Client: My target is a DUF6306 domain-containing protein from Sphingosinicella humi, possibly just one domain of it. Its sequence is MDADELLAALNELLEAERAGVRVALAGRKTASTETMDAFMTRLRDDEARWCAMLAGQIERLGGSASSQCGAFYDKVMALDGTVQRLSLLNRGQGWVVRRLEALIPRVEDEVLRADLREMADSHVENIAATDQVILDMRSGAA

My starting nanobody, numbered sequentially rather than by an antibody scheme, is DVQLQASGGGSVQAGGSLRLSCVASQNISDDNSAGWYRQVPGSQRERVALIAGRKTLYAGSVEGRFTISRDNAKNSIYLQMNNLKPEDSAVYYCRAFVDDDYWGQGTQVTVSS

In silico complex, binder last:
């Protein structure tokens, strides 16, 4: 895989994850329950973990980590309701999984590939957790 | 607005198999996560299976017996259910995240001992 192509892919993911951090931070500010605040905090921390990993790998590979936030943040924040925002966030998480599944087989660096696999697994778990939060909110249990 | 049509439920003896299908009225891309849930009267819906990209998750009670899959050409999500048990009896609902959270109407699965 071309080095410039790899760095561009990692930066695209970094910008998406940064948008996820900002969405989670916004969700904390409007959280009406301790359960929702704890969920948004866990999501923010996980997204920030992947931001740090991606930035570190980009720098290690001789690239420059983007400081940009993906346009996804503005799309989410244009929605009015918490369920709608979480639903769109989950679609964004699905996009990240798909991008990682396409990227991982093309990465020869075993350390980077292992980190990207862990990131993908974590995003699937986050999708499942977010699905449960949405279900609980619609049923009145959360 | 997305409509989901669930089918494939029915009655089967324990140890049998069923294949549930869920057809979406719009294109469902691989970027959209999808899943199957079930509900027994008096309980909340529980997630049975989830697919995101090519990754899948299963409830522990169905792992190794159920398989979720999708066919993007048919805008369809499937649940293959093997070695069915009476405790698998429930109404099964498909769920997809597109621009919002969408649910199928449900399909009844009844497993007799």
């Amino acid at each position: 895989m071309d080095a410039d192509e790899l760095l561009a892919a990692l930066n695209e993911l970094l910008e998406a994850e940064r948008a996820g951090v900002r969405v989670a931070l916004a969700g904390r500010k409007t959280a009406s329950t301790e359960t929702m605040d704890a969920f948004m905090t866990r999501l923010r921390d996980d997204e920030a973990r992947w931001c740090a990993m991606l930035a570190g790998q980009i720098e290690r590979l001789g690239g420059s980590a983007s400081s940009q936030c993906g346009a996804f943040y503005d799309k989410v924040m244009a929605l009015d309701g918490t369920v709608q925002r979480l639903s769109l966030l989950n679609r964004g998480q699905g996009w990240v999984v798909r991008r990682l599944e396409a990227l991982i087989p093309r990465v020869e660096d075993e350390v980077l590939r292992a980190d990207l696999r862990e990131m993908a697994d974590s995003h699937v778990e986050n999708i499942a957790a977010t699905d449960q939060v949405i279900l609980d909110m619609r049923s009145g249990a959360a | 607005d997305v409509q989901l049509q669930a089918s494939g439920g029915g009655s089967v003896q324990a140890g049998g198999s069923l294949r549930l299908s869920c057809v979406a009225s719009q294109n469902i891309s691989d970027d959209n996560s999808a899943g199957w849930y079930r509900q027994v009267p008096g309980s909340q819906r529980e997630r049975v299976a989830l697919i995101a990209g090519r990754k899948t998750l299963y409830a522990g009670s169905v792992e190794g017996r159920f398989t979720i899959s999708r066919d993007n050409a048919k805008n369809s999500i499937y649940l293959q259910m093997n070695n069915l048990k009476p405790e698998d009896s429930a109404v099964y609902y498909c769920r997809a995240f597109v621009d919002d959270d969408y649910w199928g109407q449900g399909t009844q699965v009844t497993v007799s001992s």

Where does it sit?

Consultant: On a helical surface where the target's V124, I127, A128 and L135 lie among charged residues such as E101, D121 and D131. Every structure and outcome here is computed, not measured in a lab.

Client: What does K55R+D99T do?

Consultant: It is predicted to be beneficial and becomes the parent, the best design so far. In CDR2, R55 keeps lysine's contacts, including the salt bridge to the target's D121, and adds a bridge to the target's E101. Arginine's broad charged tip plausibly suits both acids, though CDR3's T99, which only grazes the target, may contribute.

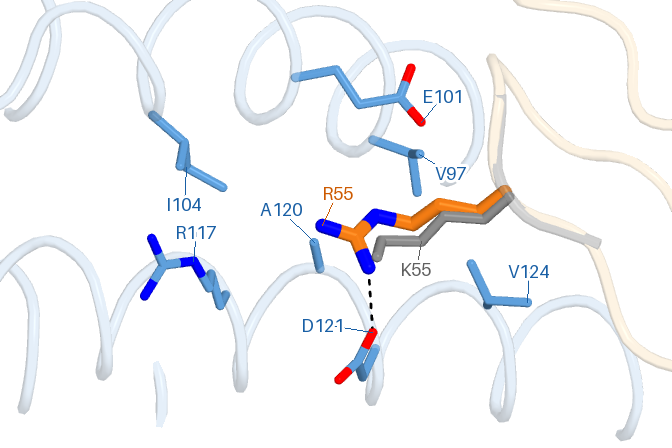
K55R near the target's E101, D121 and V124, with the old side chain gray, the new one orange and target residues blue. Each close-up shows one of several predicted models, with close polar atoms joined by dashes; only those that persist from model to model count as bonds in the text.

Client: And A52D+G53L?

Consultant: That ranks much lower, and the nanobody can no longer be placed reliably. Both small CDR2 residues lightly brush the target's V97 and E101 in the parent. Aspartate may repel that glutamate, or leucine may crowd the loop.

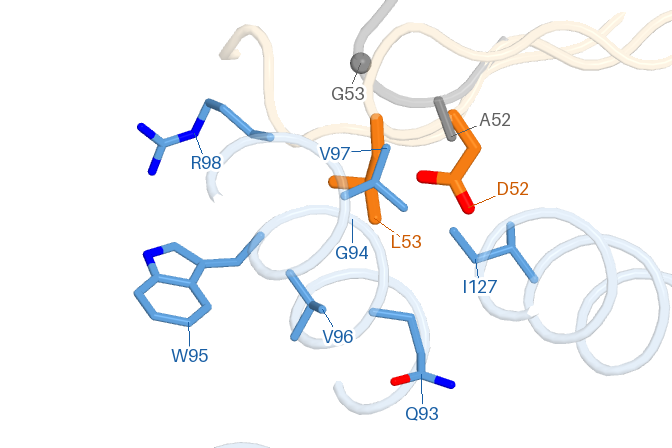
A52D+G53L laid onto the parent's pose, near the target's G94, V97 and R98.

Client: How about R55Y+R95H+T99Q+D100S?

Consultant: It is predicted to be strongly deleterious, with no dependable binding mode. The replacements remove the charges behind R55's salt bridges and D100's bridge to the target's R138, and alter CDR3's R95, which touches the target's D131. No single one can be blamed.

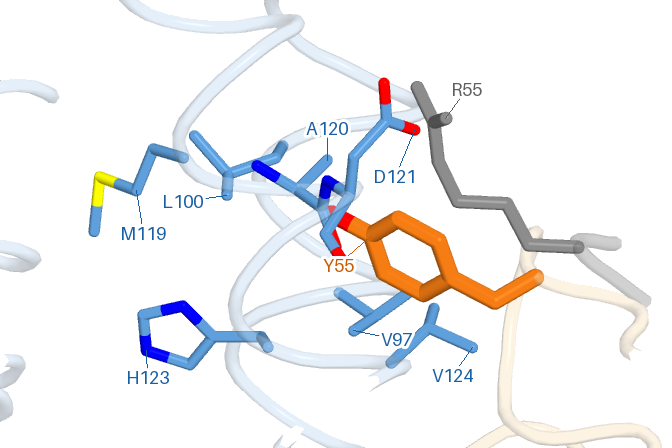
R55Y laid onto the parent's pose, near the target's A120, D121 and V124.

Client: What happens with L50Y+A52N?

Consultant: The pair is computed to be highly unfavorable, leaving the docking uncertain. CDR2's L50 rests against the target's I127 and A128 in the parent, with A52 near I127 too. Larger, more polar side chains may fit this nonpolar patch poorly.

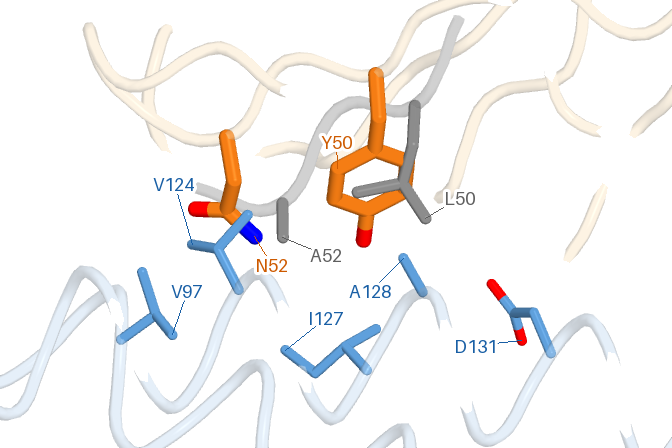
L50Y+A52N near the target's V124, I127 and A128.

Client: And D31T+L57H?

Consultant: It ranks far lower, without a trustworthy placement. In the parent, CDR1's D31 touches the target's W95 and pairs with its R98, while CDR2's L57 covers the target's V124 and E125. Losing either the charge or the nonpolar cover could matter.

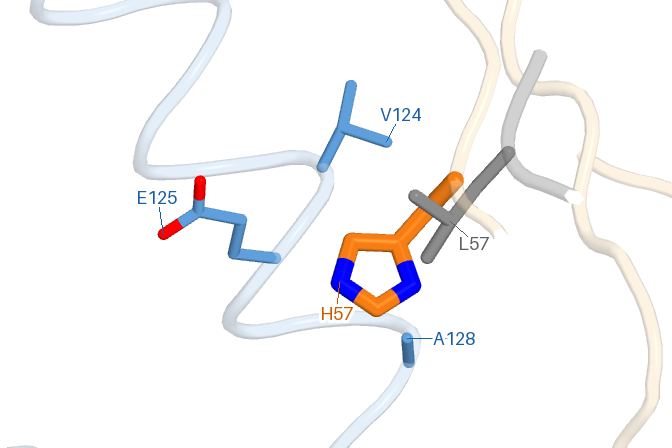
L57H beside the target's V124, E125 and A128.

Client: What about S33F+V98N?

Consultant: This is predicted to be highly beneficial and becomes the parent. Where CDR1's serine hardly reaches the target, F33 lies against its G94 and I127; a glycine leaves room on a helix for a ring. CDR3's N98 turns a faint contact into a hydrogen bond to the backbone of the target's R91. The binder's Y37 and R95 also gain a hydrogen bond and a salt bridge, respectively, to the target's D131, although some packing elsewhere is lost. The replacements' shares can't be separated.

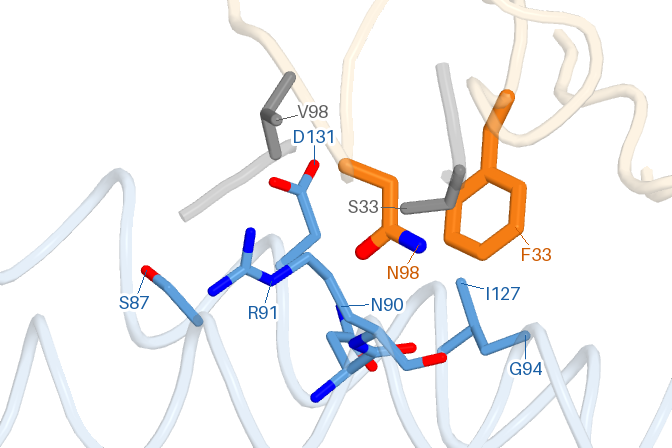
S33F+V98N near the target's R91, G94 and I127.

Client: How does R54E+D101E fare?

Consultant: It is predicted to be very harmful. Position 54 in CDR2 keeps its backbone hydrogen bond to the target's E101 but now sets acid beside acid, and the binder's R55 loses its bridge to that residue. The CDR3 replacement still pairs with the target's R138, so repulsion at 54 is the likelier cause.

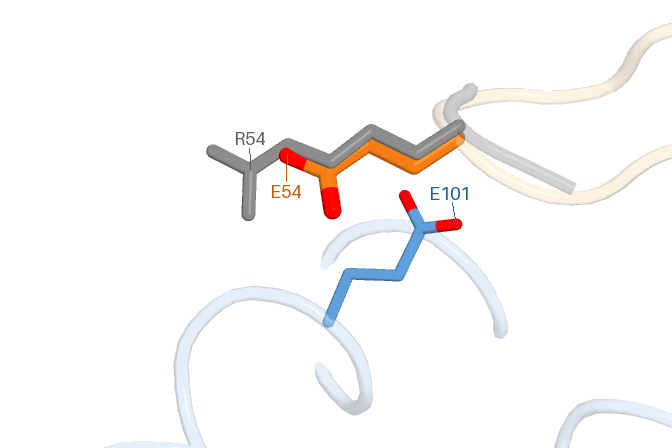
R54E beside the target's E101.

Client: And D31S+L50D+R55L+D101E?

Consultant: That ranks far below the parent, with no reliable arrangement. The binder gives up the charges that pair D31 with the target's R98 and R55 with its acids, and puts an acid where L50 meets the target's A128. Any of these could outweigh the conservative replacement at 101.

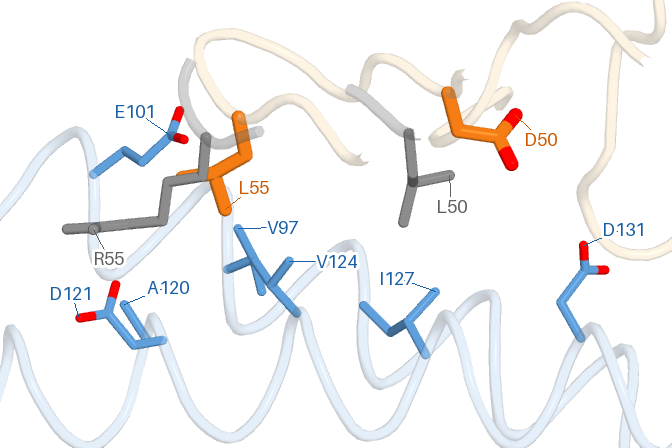
R55L+L50D near the target's E101, D121 and I127.

Client: What about R54H+R55Y?

Consultant: It is computed to be strongly unfavorable, and the pose is unresolved. The parent's arginines both meet the target's E101, and R55 also reaches the target's D121. Largely uncharged rings probably complement those acids poorly.

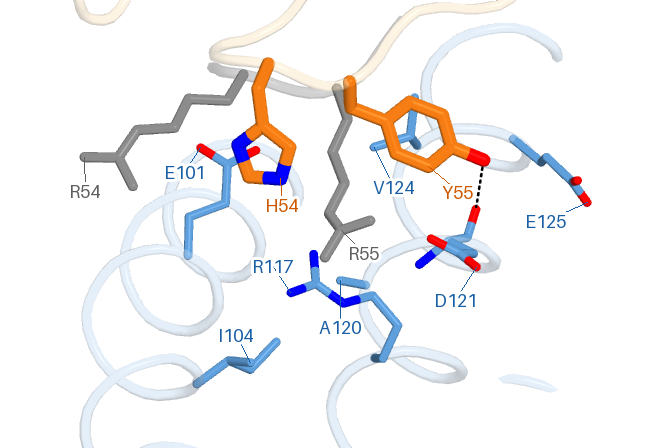
R54H+R55Y near the target's E101, R117 and D121.

Client: And R54E+T99D?

Consultant: It ranks lower. The binder's D99 gains a salt bridge to the target's R91, which threonine only skims, but E54 again faces the target's E101 and this time loses the backbone hydrogen bond. Both R54E designs fall behind, which points to charge repulsion.

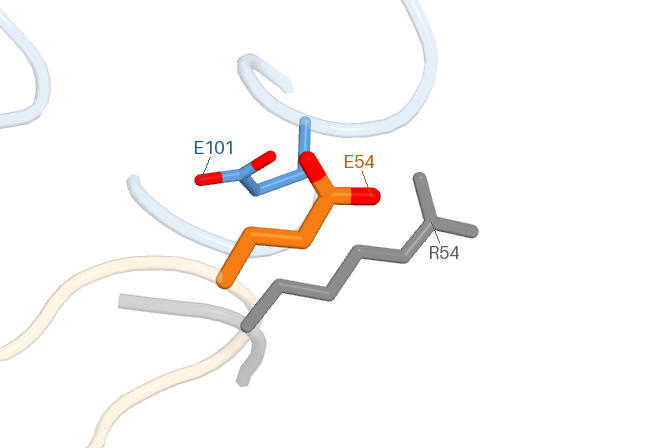
R54E next to the target's E101.

Client: What does D31E+T99I give?

Consultant: It is predicted to be neutral, so the parent stays. The binder's E31 preserves the salt bridge to the target's R98, suggesting either acid serves. Isoleucine at 99 makes fuller contact with the target's R91, without an evident net gain.

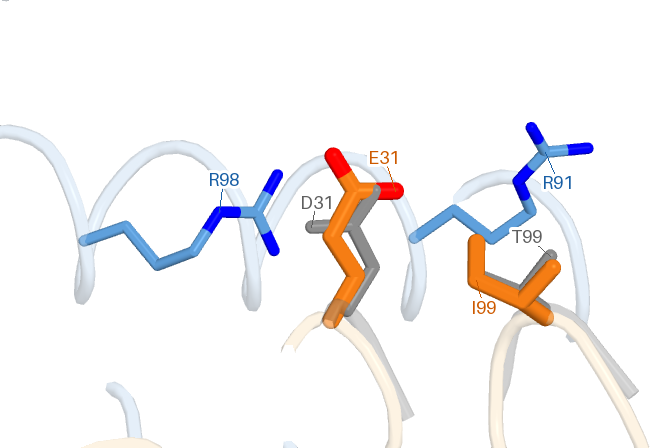
D31E+T99I near the target's R91 and R98.

Client: How about R54V+F97L+N98H+T99V?

Consultant: The set is predicted to be severely deleterious and cannot be docked with confidence. In the parent, R54 meets the target's E101, F97 leans on its D131, and N98 bonds to its R91 backbone. With all of these altered together, the cause stays open.

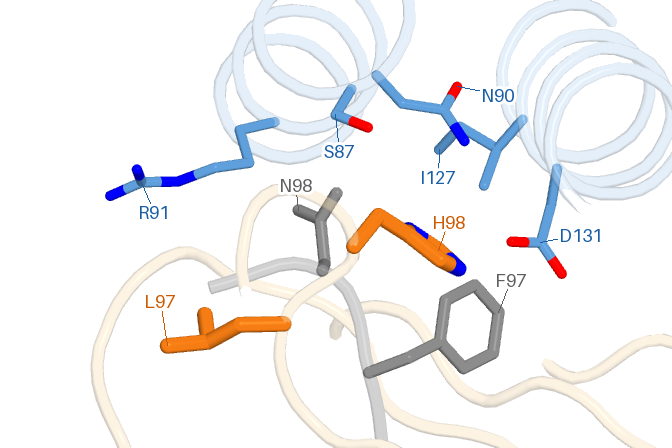
N98H+F97L near the target's N90, R91 and D131.

Client: And S29F+A34I+A52R+D101E?

Consultant: It is predicted to be helpful and becomes the parent. Unlike the marginal alanine, the binder's R52 forms a salt bridge with the target's E101, and F33 now also reaches the target's V97 and V124. CDR1 positions 29 and 34 make no lasting contact before or after. The binder loses its salt bridges from positions 31 and 101, and R54's backbone hydrogen bond. R52 is a plausible contributor, but no design isolates it.

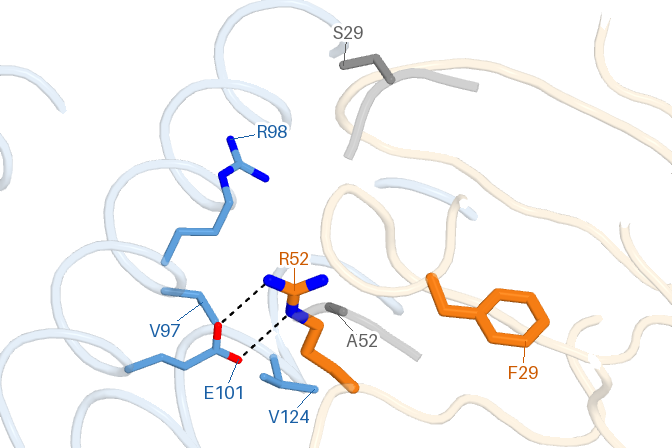
A52R+S29F with the target's V97, R98 and E101.

Client: What about F33L+T99Q?

Consultant: This is computed to be unfavorable. The binder's F33 spans the target's G94, V97, V124 and I127, whereas leucine retains only I127. Q99 keeps threonine's hydrogen bond to the target's R98, so the reduced nonpolar coverage is the likelier explanation.

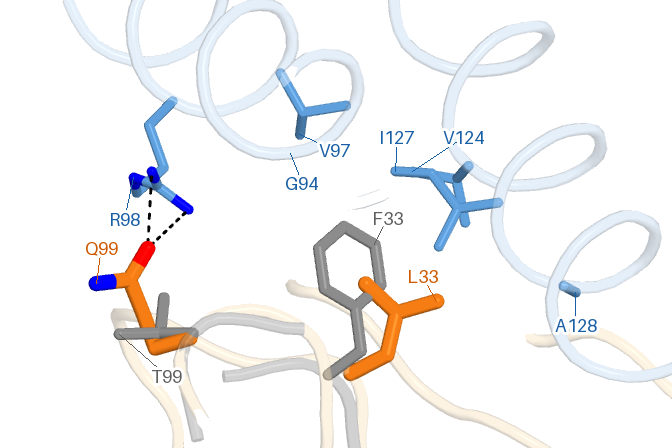
F33L+T99Q near the target's G94, V97, R98 and I127.

Client: And L57A+F97Y?

Consultant: It ranks much lower, with no credible placement. Alanine shortens the side chain covering the target's V124 and E125, while tyrosine adds a hydroxyl to the ring against its I127 and D131. Either could be responsible.

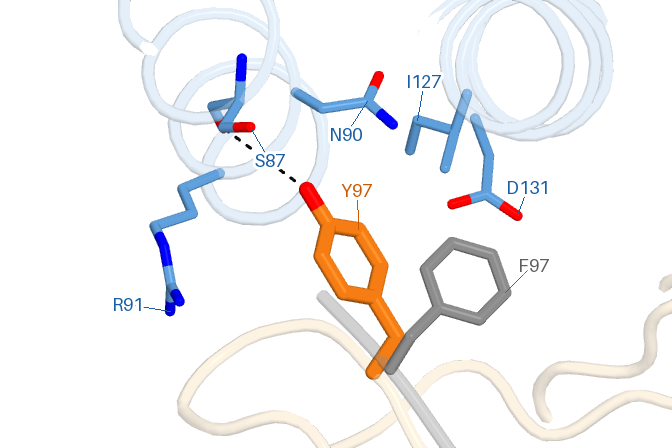
F97Y near the target's N90, I127 and D131.

Client: Which design comes out best overall?

Consultant: The one carrying S29F+S33F+A34I+A52R+K55R+V98N+D99T+D101E. It ranks far above the start and has a confidently predicted interface. Its sequence is DVQLQASGGGSVQAGGSLRLSCVASQNIFDDNFIGWYRQVPGSQRERVALIRGRRTLYAGSVEGRFTISRDNAKNSIYLQMNNLKPEDSAVYYCRAFNTDEYWGQGTQVTVSS

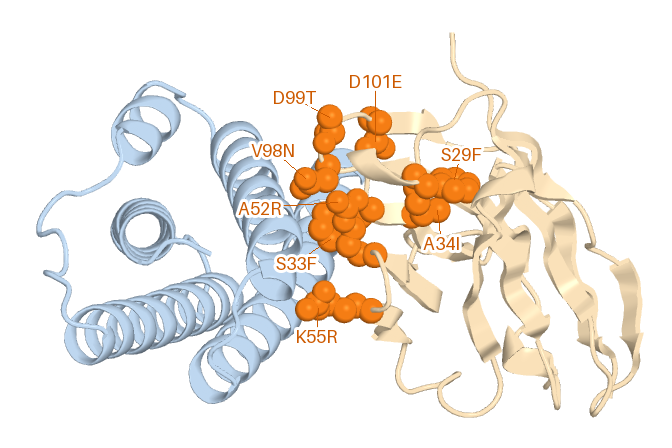
The final complex, target pale blue and binder pale orange, with side chains that differ from the start as orange spheres.

Client: So what does this target want from a binder?

Consultant: The predictions favor an aromatic ring at binder position 33 over the target's G94, V97, V124 and I127, supported by leucine at 57 and phenylalanine at 97. They favor arginines at 52, 55 and 95, facing the target's E101, D121 and D131 respectively. Polar N98 and T99 supply hydrogen bonds around the target's N90 and R98, while the framework's Y37 and W103 cover the target's L135.

They disfavor acids near the target's E101, especially at binder position 54, and designs that remove R55's charge or shrink the side chains at 33 or 57. Since replacements always come in groups, these preferences for individual positions remain inferences.